The starting design was an antibody Fv that sat across a helix, a pair of strands and nearby loops of its target, a bacterial TNase-like domain-containing protein.

Target sequence: MSKGKVTRVIDGDTFKVKGGKAIRLANVRAPELGTQGGAKARNELNERIGGKTISYNTAGKSYGRDVANVKVAGKSVNQAMRNKGYVNKGK

Starting design: VH: EVQLLESGGGLVQPGGSLRLSCAASGFTFSLYDMSWVRQAPGKGLEWVSAINQNGANTYYADSVKGRFTISRDNSKNTLYLQMNSLRAEDTAVYYCAREKLGVVNVLDLWGRGTLVTVSS VL: QSVLTQPPSVSAAPGQKVTISCSGSSSITEHNSFSWYQQLPGTAPKLLIYDNNKRPSGIPDRFSGSKSGTSATLGITGLQTGDEADYYCGTEGDDGNSLVFGGGTKLTVL

The predicted pose of the binder on its target:
């Protein structure tokens, strides 16, 4: 279990922590940034994690980012975003 | 046409206040994080402040924390910088800038700038 | 005073190549991408390079960027007199929230 302070949320499934590492939420699929839906997903992720210290377990790597299961205050961020509908539609 | 247009610069005494505005046009303003960058006469660029697309998060250079407040009104496509307790070292051209989507701290659109002169 | 160090000036003849370096401590450069900006005399800055080596639309390919370790490089080939400008590198600051610029490099085309 690793910890990091969130510095910037990039889009609805990707954020950076202090030190510059980018983390992508495992099993979360946000709409494209640059659409109103993408902006909404980004805001919702930011409400949950912005400026906070999160804990995470790396589940893999994708394009130089850690793909991770992320928690804040013991609660899954990944599941909270999936509960909002940020999932692959073909599942 | 995609553009940013700053206004509100001028001459002010030390300790005074000024409010800068930046009017955005030609793009969907509410999708973008925005920044202010300043440049003292004959000097380099200095980042001042940034704000995320819905205004929930604000960030400041140490040199301006507690004195400057960034804000935005997405219904008016306008970015603001409230500058209080101005000092001579705040004298600069102030640029409004748009952050590129999908990258952090990359400024892909700049206004022409507005000059702020703080002089006793 | 900049945490990103650039040479204060560089020069080369028309048609030649020039490079401009930008370096900083590993704490700000290790995981962060670099951007480059051109400021022509009397004008606002313009983005030339982002993500170390990507060009926005409209930037000719004679402008190139690279990163190696804690150092970034802007390359300009086929120099033209219209390339006389100040050039700034930028990256994310130590706090993860700020943008840091280099001190700038004045390019003179002789």
């Amino acid at each position: 279990m690793s910890k990091g302070k969130v510095t910037r949320v990039i889009d609805g499934d990707t954020f950076k922590v202090k030190g510059g590492k980018a983390i992508r939420l495992a099993n979360v699929r946000a709409p494209e940034l640059g659409t109103q839906g993408g902006a909404k997903a980004r805001n919702e992720l930011n409400e949950r994690i912005g400026g906070k210290t999160i804990s995470y377990n790396t589940a893999g790597k994708s394009y130089g980012r850690d793909v991770a299961n992320v928690k804040v205050a013991g609660k899954s961020v990944n599941q909270a975003m999936r509960n909002k509908g940020y999932v692959n539609k073909g599942k | 046409e995609v553009q940013l247009l700053e206004s509100g610069g001028g001459l002010v005494q030390p300790g005074g206040s000024l409010r800068l505005s930046c009017a955005a046009s030609g793009f969907t303003f509410s999708l973008y994080d925005m920044s202010w960058v300043r440049q003292a006469p004959g000097k380099g660029l200095e980042w001042v402040s940034a704000i995320n697309q819905n205004g929930a998060n604000t960030y400041y250079a140490d040199s301006v924390k507690g004195r400057f407040t960034i804000s935005r009104d997405n219904s008016k496509n306008t970015l603001y910088l409230q500058m209080n307790s101005l000092r001579a070292e705040d004298t600069a051209v102030y640029y409004c800038a748009r952050e590129k989507l999908g990258v952090v701290n990359v400024l892909d659109l700049w206004g022409r700038g507005t000059l702020v002169t703080v002089s006793s | 005073q900049s945490v990103l160090t650039q040479p204060p000036s560089v020069s080369a003849a028309p048609g030649q190549k020039v490079t401009i370096s930008c370096s900083g401590s590993s704490s700000i450069t290790e995981h962060n991408s670099f951007s480059w900006y051109q400021q022509l005399p009397g004008t606002a800055p313009k983005l030339l390079i982002y993500d170390n080596n990507k060009r926005p639309s409209g930037i000719p390919d004679r402008f190139s960027g690279s990163k190696s370790g804690t150092s970034a490089t802007l390359g300009i080939t086929g120099l033209q007199t219209g390339d006389e400008a100040d050039y700034y590198c930028g990256t994310e600051g130590d706090d993860g929230n700020s943008l840091v610029f280099g001190g700038g490099t004045k390019l003179t085309v002789l």

Residues are numbered sequentially along each chain, with binder residues marked VH or VL. VH Asp33 and Glu99 formed salt bridges with target Arg42 and Arg8, respectively, and VL Glu92 paired with target Lys16. CDR-H2 hydrogen-bonded along the target helix from Ala39 to Asn46, while CDR-L1 reached target Gly20. All structures and outcomes here were computed, and none was measured in an experiment.

The first trial was VH Val104Phe, in CDR-H3, where valine packed against target Arg8 and Ile10. Predicted binding was reduced. Phenylalanine kept both contacts and added target Val9 and Lys16, so a wider reach was no advantage; the ring may have been too bulky for this site.

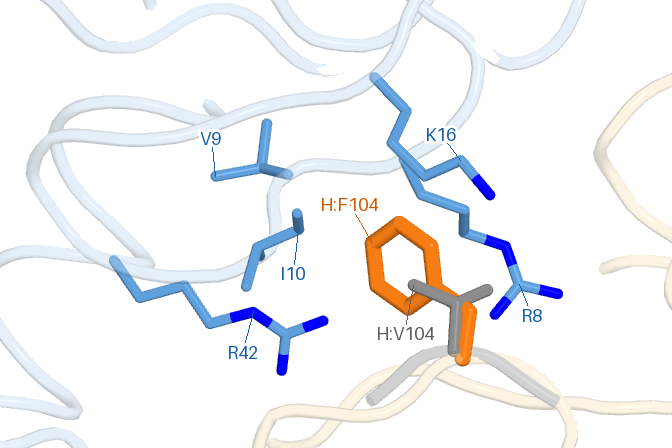
VH Val104Phe near target Arg8, Val9, Ile10 and Lys16, with the old side chain gray, the new one orange and target residues blue. Here and below, any dashes link polar atoms that lie close in one sampled model; some don't hold up in repeat predictions, and the text doesn't count them.

Trial 2 made VL Asp95Ser in CDR-L3, where aspartate only grazed target Thr7. Predicted binding was essentially unchanged, and the replacement was not kept. Serine brushed target Thr7 and Lys18, suggesting a peripheral position whose charge mattered little.

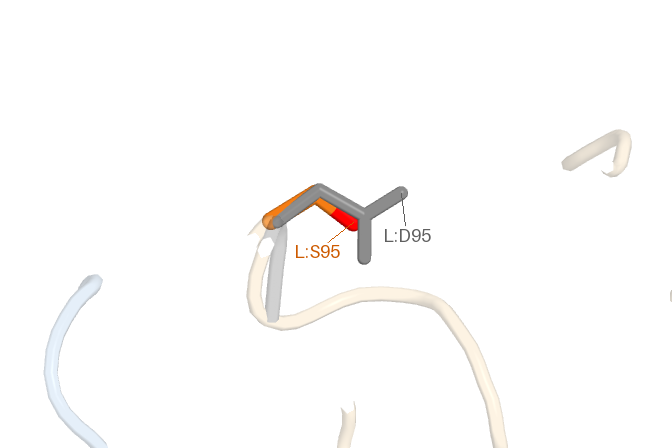
VL Asp95Ser, with no target residue near enough to draw.

In trial 3, VH Gln53Tyr replaced a CDR-H2 glutamine that hydrogen-bonded to target Arg42, Asn43 and the Ala39 backbone. The variant underperformed in silico. Tyrosine lay against Arg42 and Asn43 but kept only the hydrogen bond to Asn43, and the VH Asp33 salt bridge disappeared. A flexible amide, able to donate and accept hydrogen bonds, probably fitted this helix better than a rigid ring.

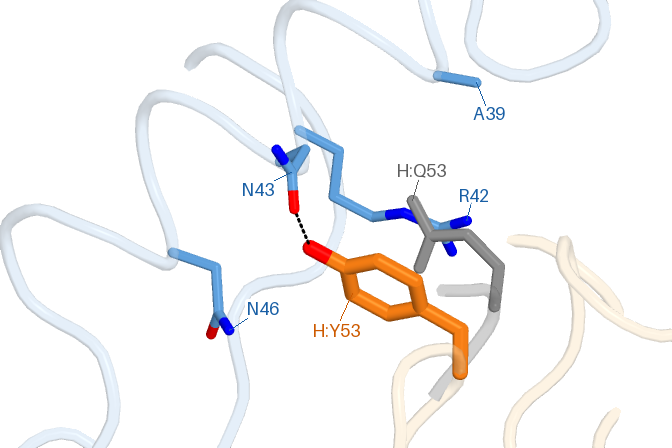
VH Gln53Tyr beside target Ala39, Arg42, Asn43 and Asn46.

Trial 4, VH Tyr59Phe, removed the hydroxyl from a ring resting on target Arg8. This was predicted to destabilize the complex. Phenylalanine still rested on Arg8, so the contacts did not explain the loss.

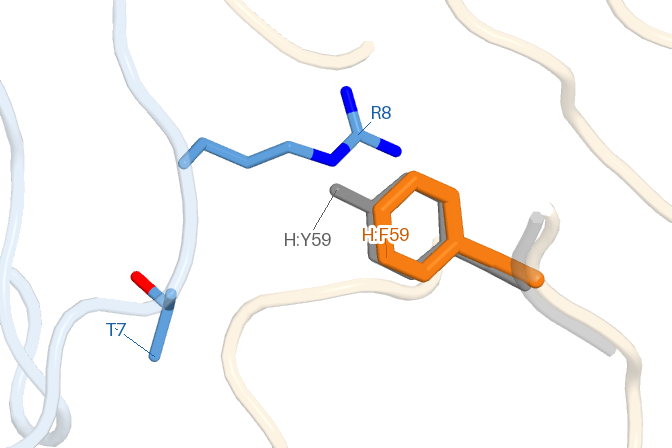
VH Tyr59Phe with target Thr7 and Arg8.

Trial 5 introduced VL His31Tyr in CDR-L1, where histidine lay against target Gly20. Predicted binding improved, and this became the best design so far. Tyrosine covered both Gly20 and Lys21, VL Thr29 gained a hydrogen bond to the target Gly19 backbone, and VH Val104 reached target Lys16. The larger ring likely suited the exposed glycine backbone and the hydrocarbon stem of the lysine.

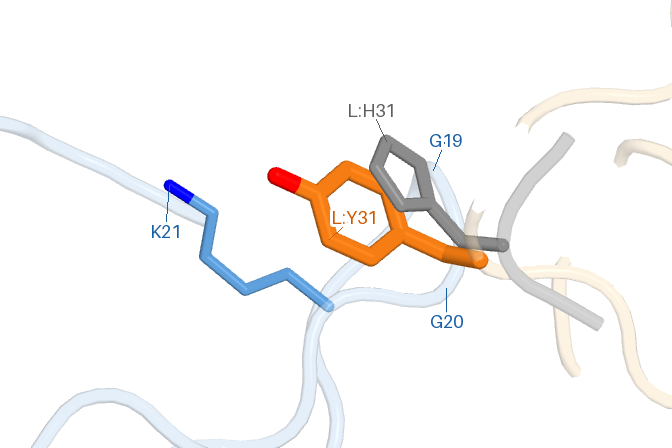
VL His31Tyr alongside target Gly19, Gly20 and Lys21.

Trial 6 exchanged that ring on target Gly20 and Lys21 through VL Tyr31Arg. It underperformed the tyrosine design in silico. Arginine hydrogen-bonded to the target Gly19 backbone but gave up the packing, and the new contacts of VL Thr29 and VH Val104 vanished, as did a hydrogen bond from VH Asn54 to target Asn43. A positive charge was probably a poor substitute for a ring beside this lysine-rich segment.

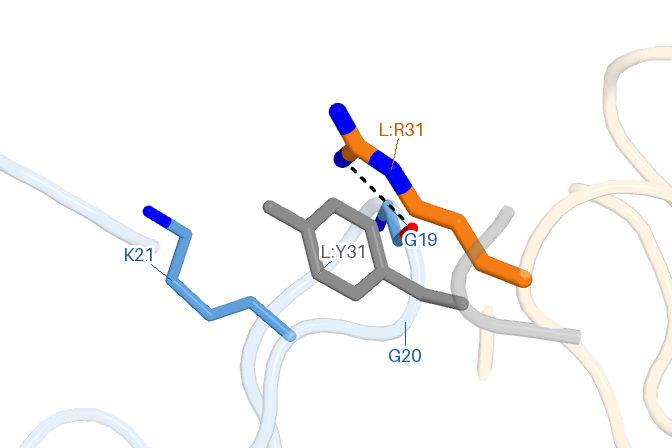
VL Tyr31Arg near target Gly19, Gly20 and Lys21.

Trial 7 combined VH Asp33Ser with VL Gly96Met. The CDR-H1 aspartate had paired with target Arg42, while the CDR-L3 glycine lightly touched target Thr7 and Arg8. Predicted binding fell sharply, and no reliable bound arrangement emerged. Lost charge, added bulk or both could have been responsible.

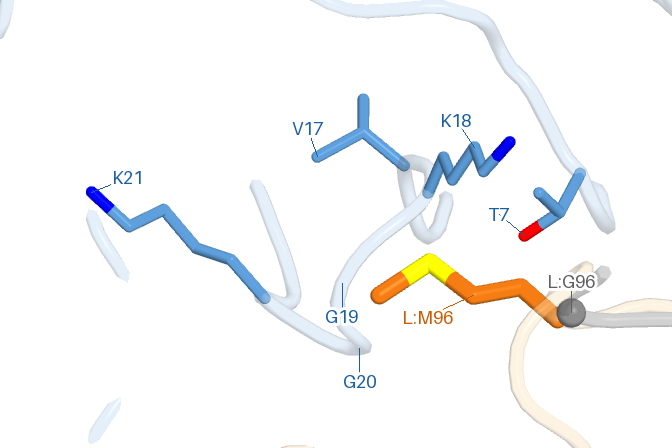
VL Gly96Met, overlaid on the earlier design's pose, near target Thr7 and the stretch from Val17 to Lys21.

Trial 8 paired VH Thr28Leu, at a residue skimming target Gln36, with VL Asn97Ser, at one whose backbone hydrogen-bonded to target Arg8. Together they were predicted to destabilize the complex. Leucine found no lasting contact, and serine preserved the backbone bond. VL Asn32 gained a hydrogen bond to target Lys16 while VL Thr29 lost its bond to Gly19, and neither replacement could be singled out as the cause.

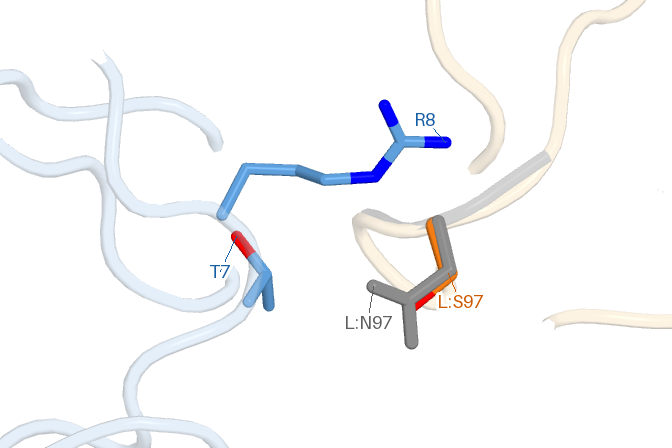
VL Asn97Ser with target Thr7 and Arg8.

Trial 9 tested VH Asp33Asn alone, turning the salt-bridge partner of target Arg42 into a neutral amide. Predicted binding was greatly reduced, again without a dependable pose. Because asparagine is nearly the same size as aspartate, the negative charge was very likely what this position needed.

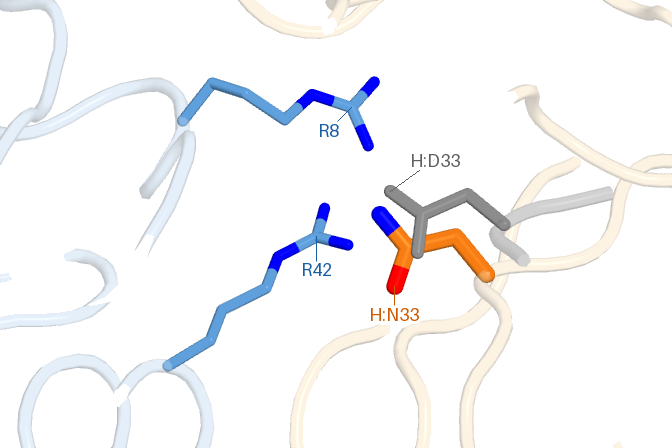
VH Asp33Asn near target Arg8 and Arg42.

In trial 10, VH Val104Gln replaced the valine that now touched target Arg8, Ile10 and Lys16. The variant underperformed by a wide margin in silico. Glutamine retained Arg8 and Ile10 but lost Lys16, and VL Thr29 let go of target Gly19. Taken with the phenylalanine result, this suggested a preference for a compact, nonpolar side chain.

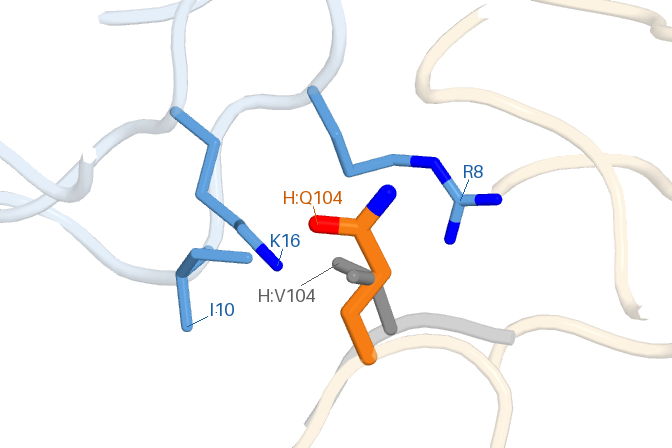
VH Val104Gln among target Arg8, Ile10 and Lys16.

Trial 11 made VH Asn52Tyr and VL Asn53Ser. The first asparagine, in CDR-H2, just reached target Asn46; the second, in CDR-L2, had no persistent target contact. The pair was predicted to stabilize the complex, and both were carried forward in the best design so far. Tyrosine packed against target Arg8, Arg42 and Asn46 and hydrogen-bonded to the Val9 backbone, while serine stayed out of contact. Aromatic rings lie favorably against arginine, making tyrosine the likelier contributor, although it was not tested alone.

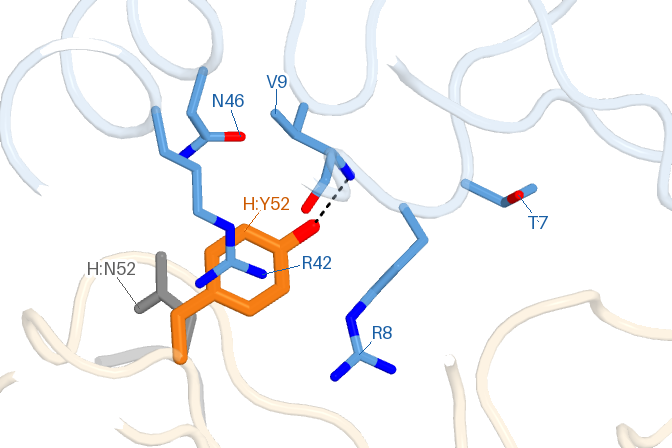
VH Asn52Tyr with target Arg8, Val9, Arg42 and Asn46.

Trial 12 combined VH Leu31Ile, at a CDR-H1 contact with target Gly34 and Gln36, and VH Glu99Asp, at the CDR-H3 salt bridge to target Arg8. Predicted binding dropped steeply. Isoleucine touched only Gly34, aspartate kept the salt bridge, and VH Asn54 lost its bond to target Asn43. Altered branching or a shorter acid may have strained the fit, but their effects were not separated.

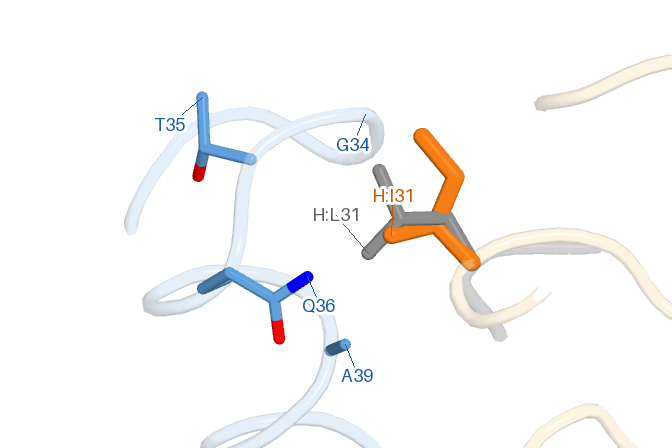
VH Leu31Ile beside target Gly34, Thr35, Gln36 and Ala39.

Trial 13, VL Asp95Ala, returned to the aspartate that grazed target Thr7. It performed about as well in silico as the best design so far and was not adopted. Like serine, alanine only brushed target Thr7 and Lys18, again suggesting a tolerant edge position.

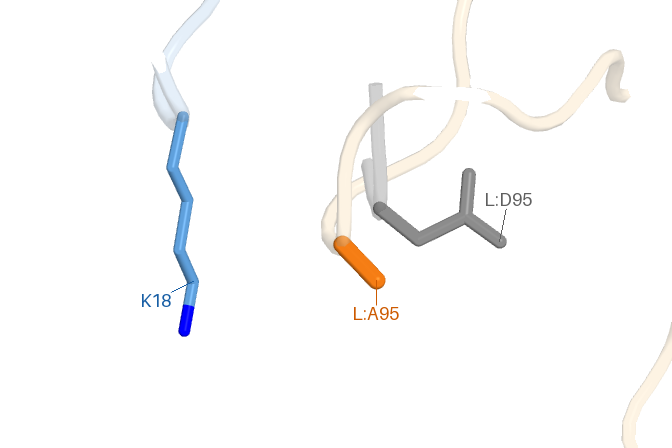
VL Asp95Ala near target Lys18.

Trial 14 joined VH Tyr59Val, at a ring that now made only slight contact with target Thr7, to VH Glu99Gln, at the acid paired with target Arg8. The complex was predicted to be strongly destabilized. Valine made no regular contact, and glutamine offered Arg8 a hydrogen bond in place of the salt bridge. VH Asn105 also lost its bond to Arg8, though VL Asn32 gained one to target Lys16. Neutralizing the acid was a plausible cause, but removing the ring may have contributed.

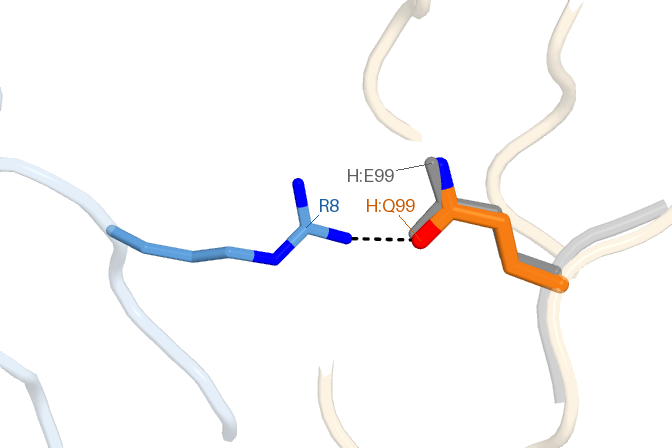
VH Glu99Gln with target Arg8.

In trial 15, VH Asn105Phe replaced a CDR-H3 asparagine that hydrogen-bonded to target Arg8. The variant outperformed the best design so far in silico and took its place. Phenylalanine scarcely met Arg8, while VH Leu31 lost contact with target Gln36 and VH Val104 with Ile10. These contacts did not account for the gain; the ring might have supported the binder's own loop.

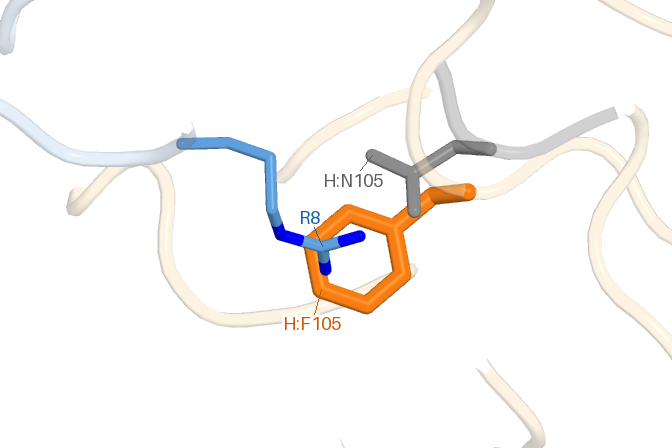
VH Asn105Phe near target Arg8.

Trial 16 made VL Gly96Val, where glycine lightly touched target Thr7. Predicted binding was much reduced. Valine held no consistent contact. VH Tyr52 traded hydrogen bonds with target Arg42 and Asn43 for contacts with Arg8 and Val9, and VH Gln53 lost its bond to Ala39. Since the methionine variant also fared badly, albeit with a second replacement, CDR-L3 may have needed glycine's small size or backbone freedom.

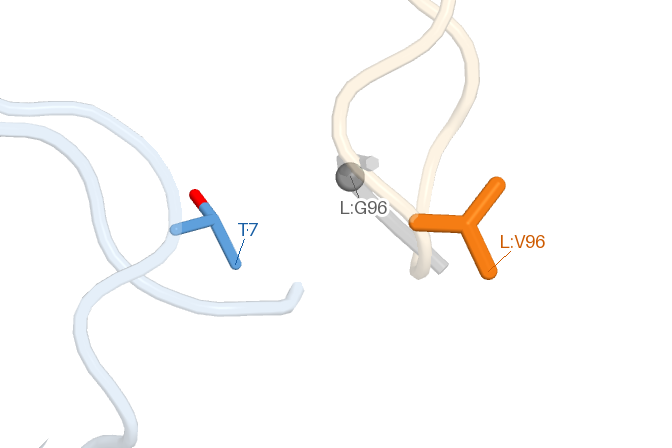
VL Gly96Val with target Thr7.

The best design overall came from trial 15 and carried VH Asn52Tyr, VH Asn105Phe, VL His31Tyr and VL Asn53Ser. Its predicted binding was far better than that of the start, and its interface was modelled with confidence.

Final design: VH: EVQLLESGGGLVQPGGSLRLSCAASGFTFSLYDMSWVRQAPGKGLEWVSAIYQNGANTYYADSVKGRFTISRDNSKNTLYLQMNSLRAEDTAVYYCAREKLGVVFVLDLWGRGTLVTVSS VL: QSVLTQPPSVSAAPGQKVTISCSGSSSITEYNSFSWYQQLPGTAPKLLIYDNSKRPSGIPDRFSGSKSGTSATLGITGLQTGDEADYYCGTEGDDGNSLVFGGGTKLTVL

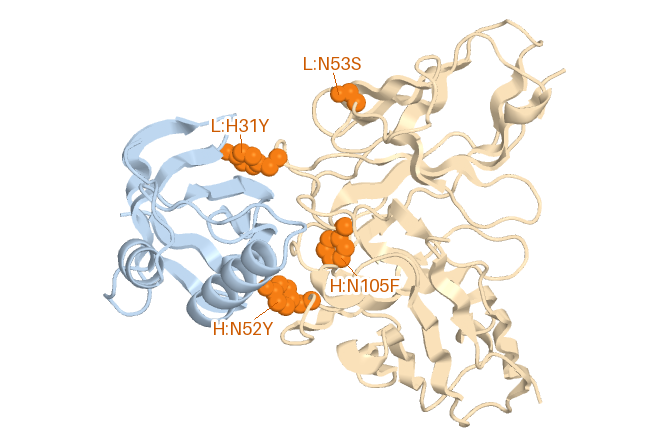
The final complex, with the target pale blue, the binder pale orange and side chains that differ from the start as orange spheres.

The predictions favored a binder that met this target's positive charges with acids. VH Asp33, which finally bridged both Arg8 and Arg42, had the clearest support; VH Glu99 also paired with Arg8, and the untested VL Glu92 with Lys16. The target helix was best served by the hydrogen-bonding amide of VH Gln53, accompanied by Asn54, Asn57 and probably the ring of Tyr52. Tyrosine was preferred at VL 31 over target Gly20 and Lys21 and at VH 59 beside Arg8, as were compact valine at VH 104 and, for unclear reasons, phenylalanine at VH 105. VL 95 tolerated small neutral residues. The predictions argued against neutralizing the central acids, placing arginine at VL 31, putting a ring at VH 53, making VH 104 bulky or polar, and enlarging VL Gly96.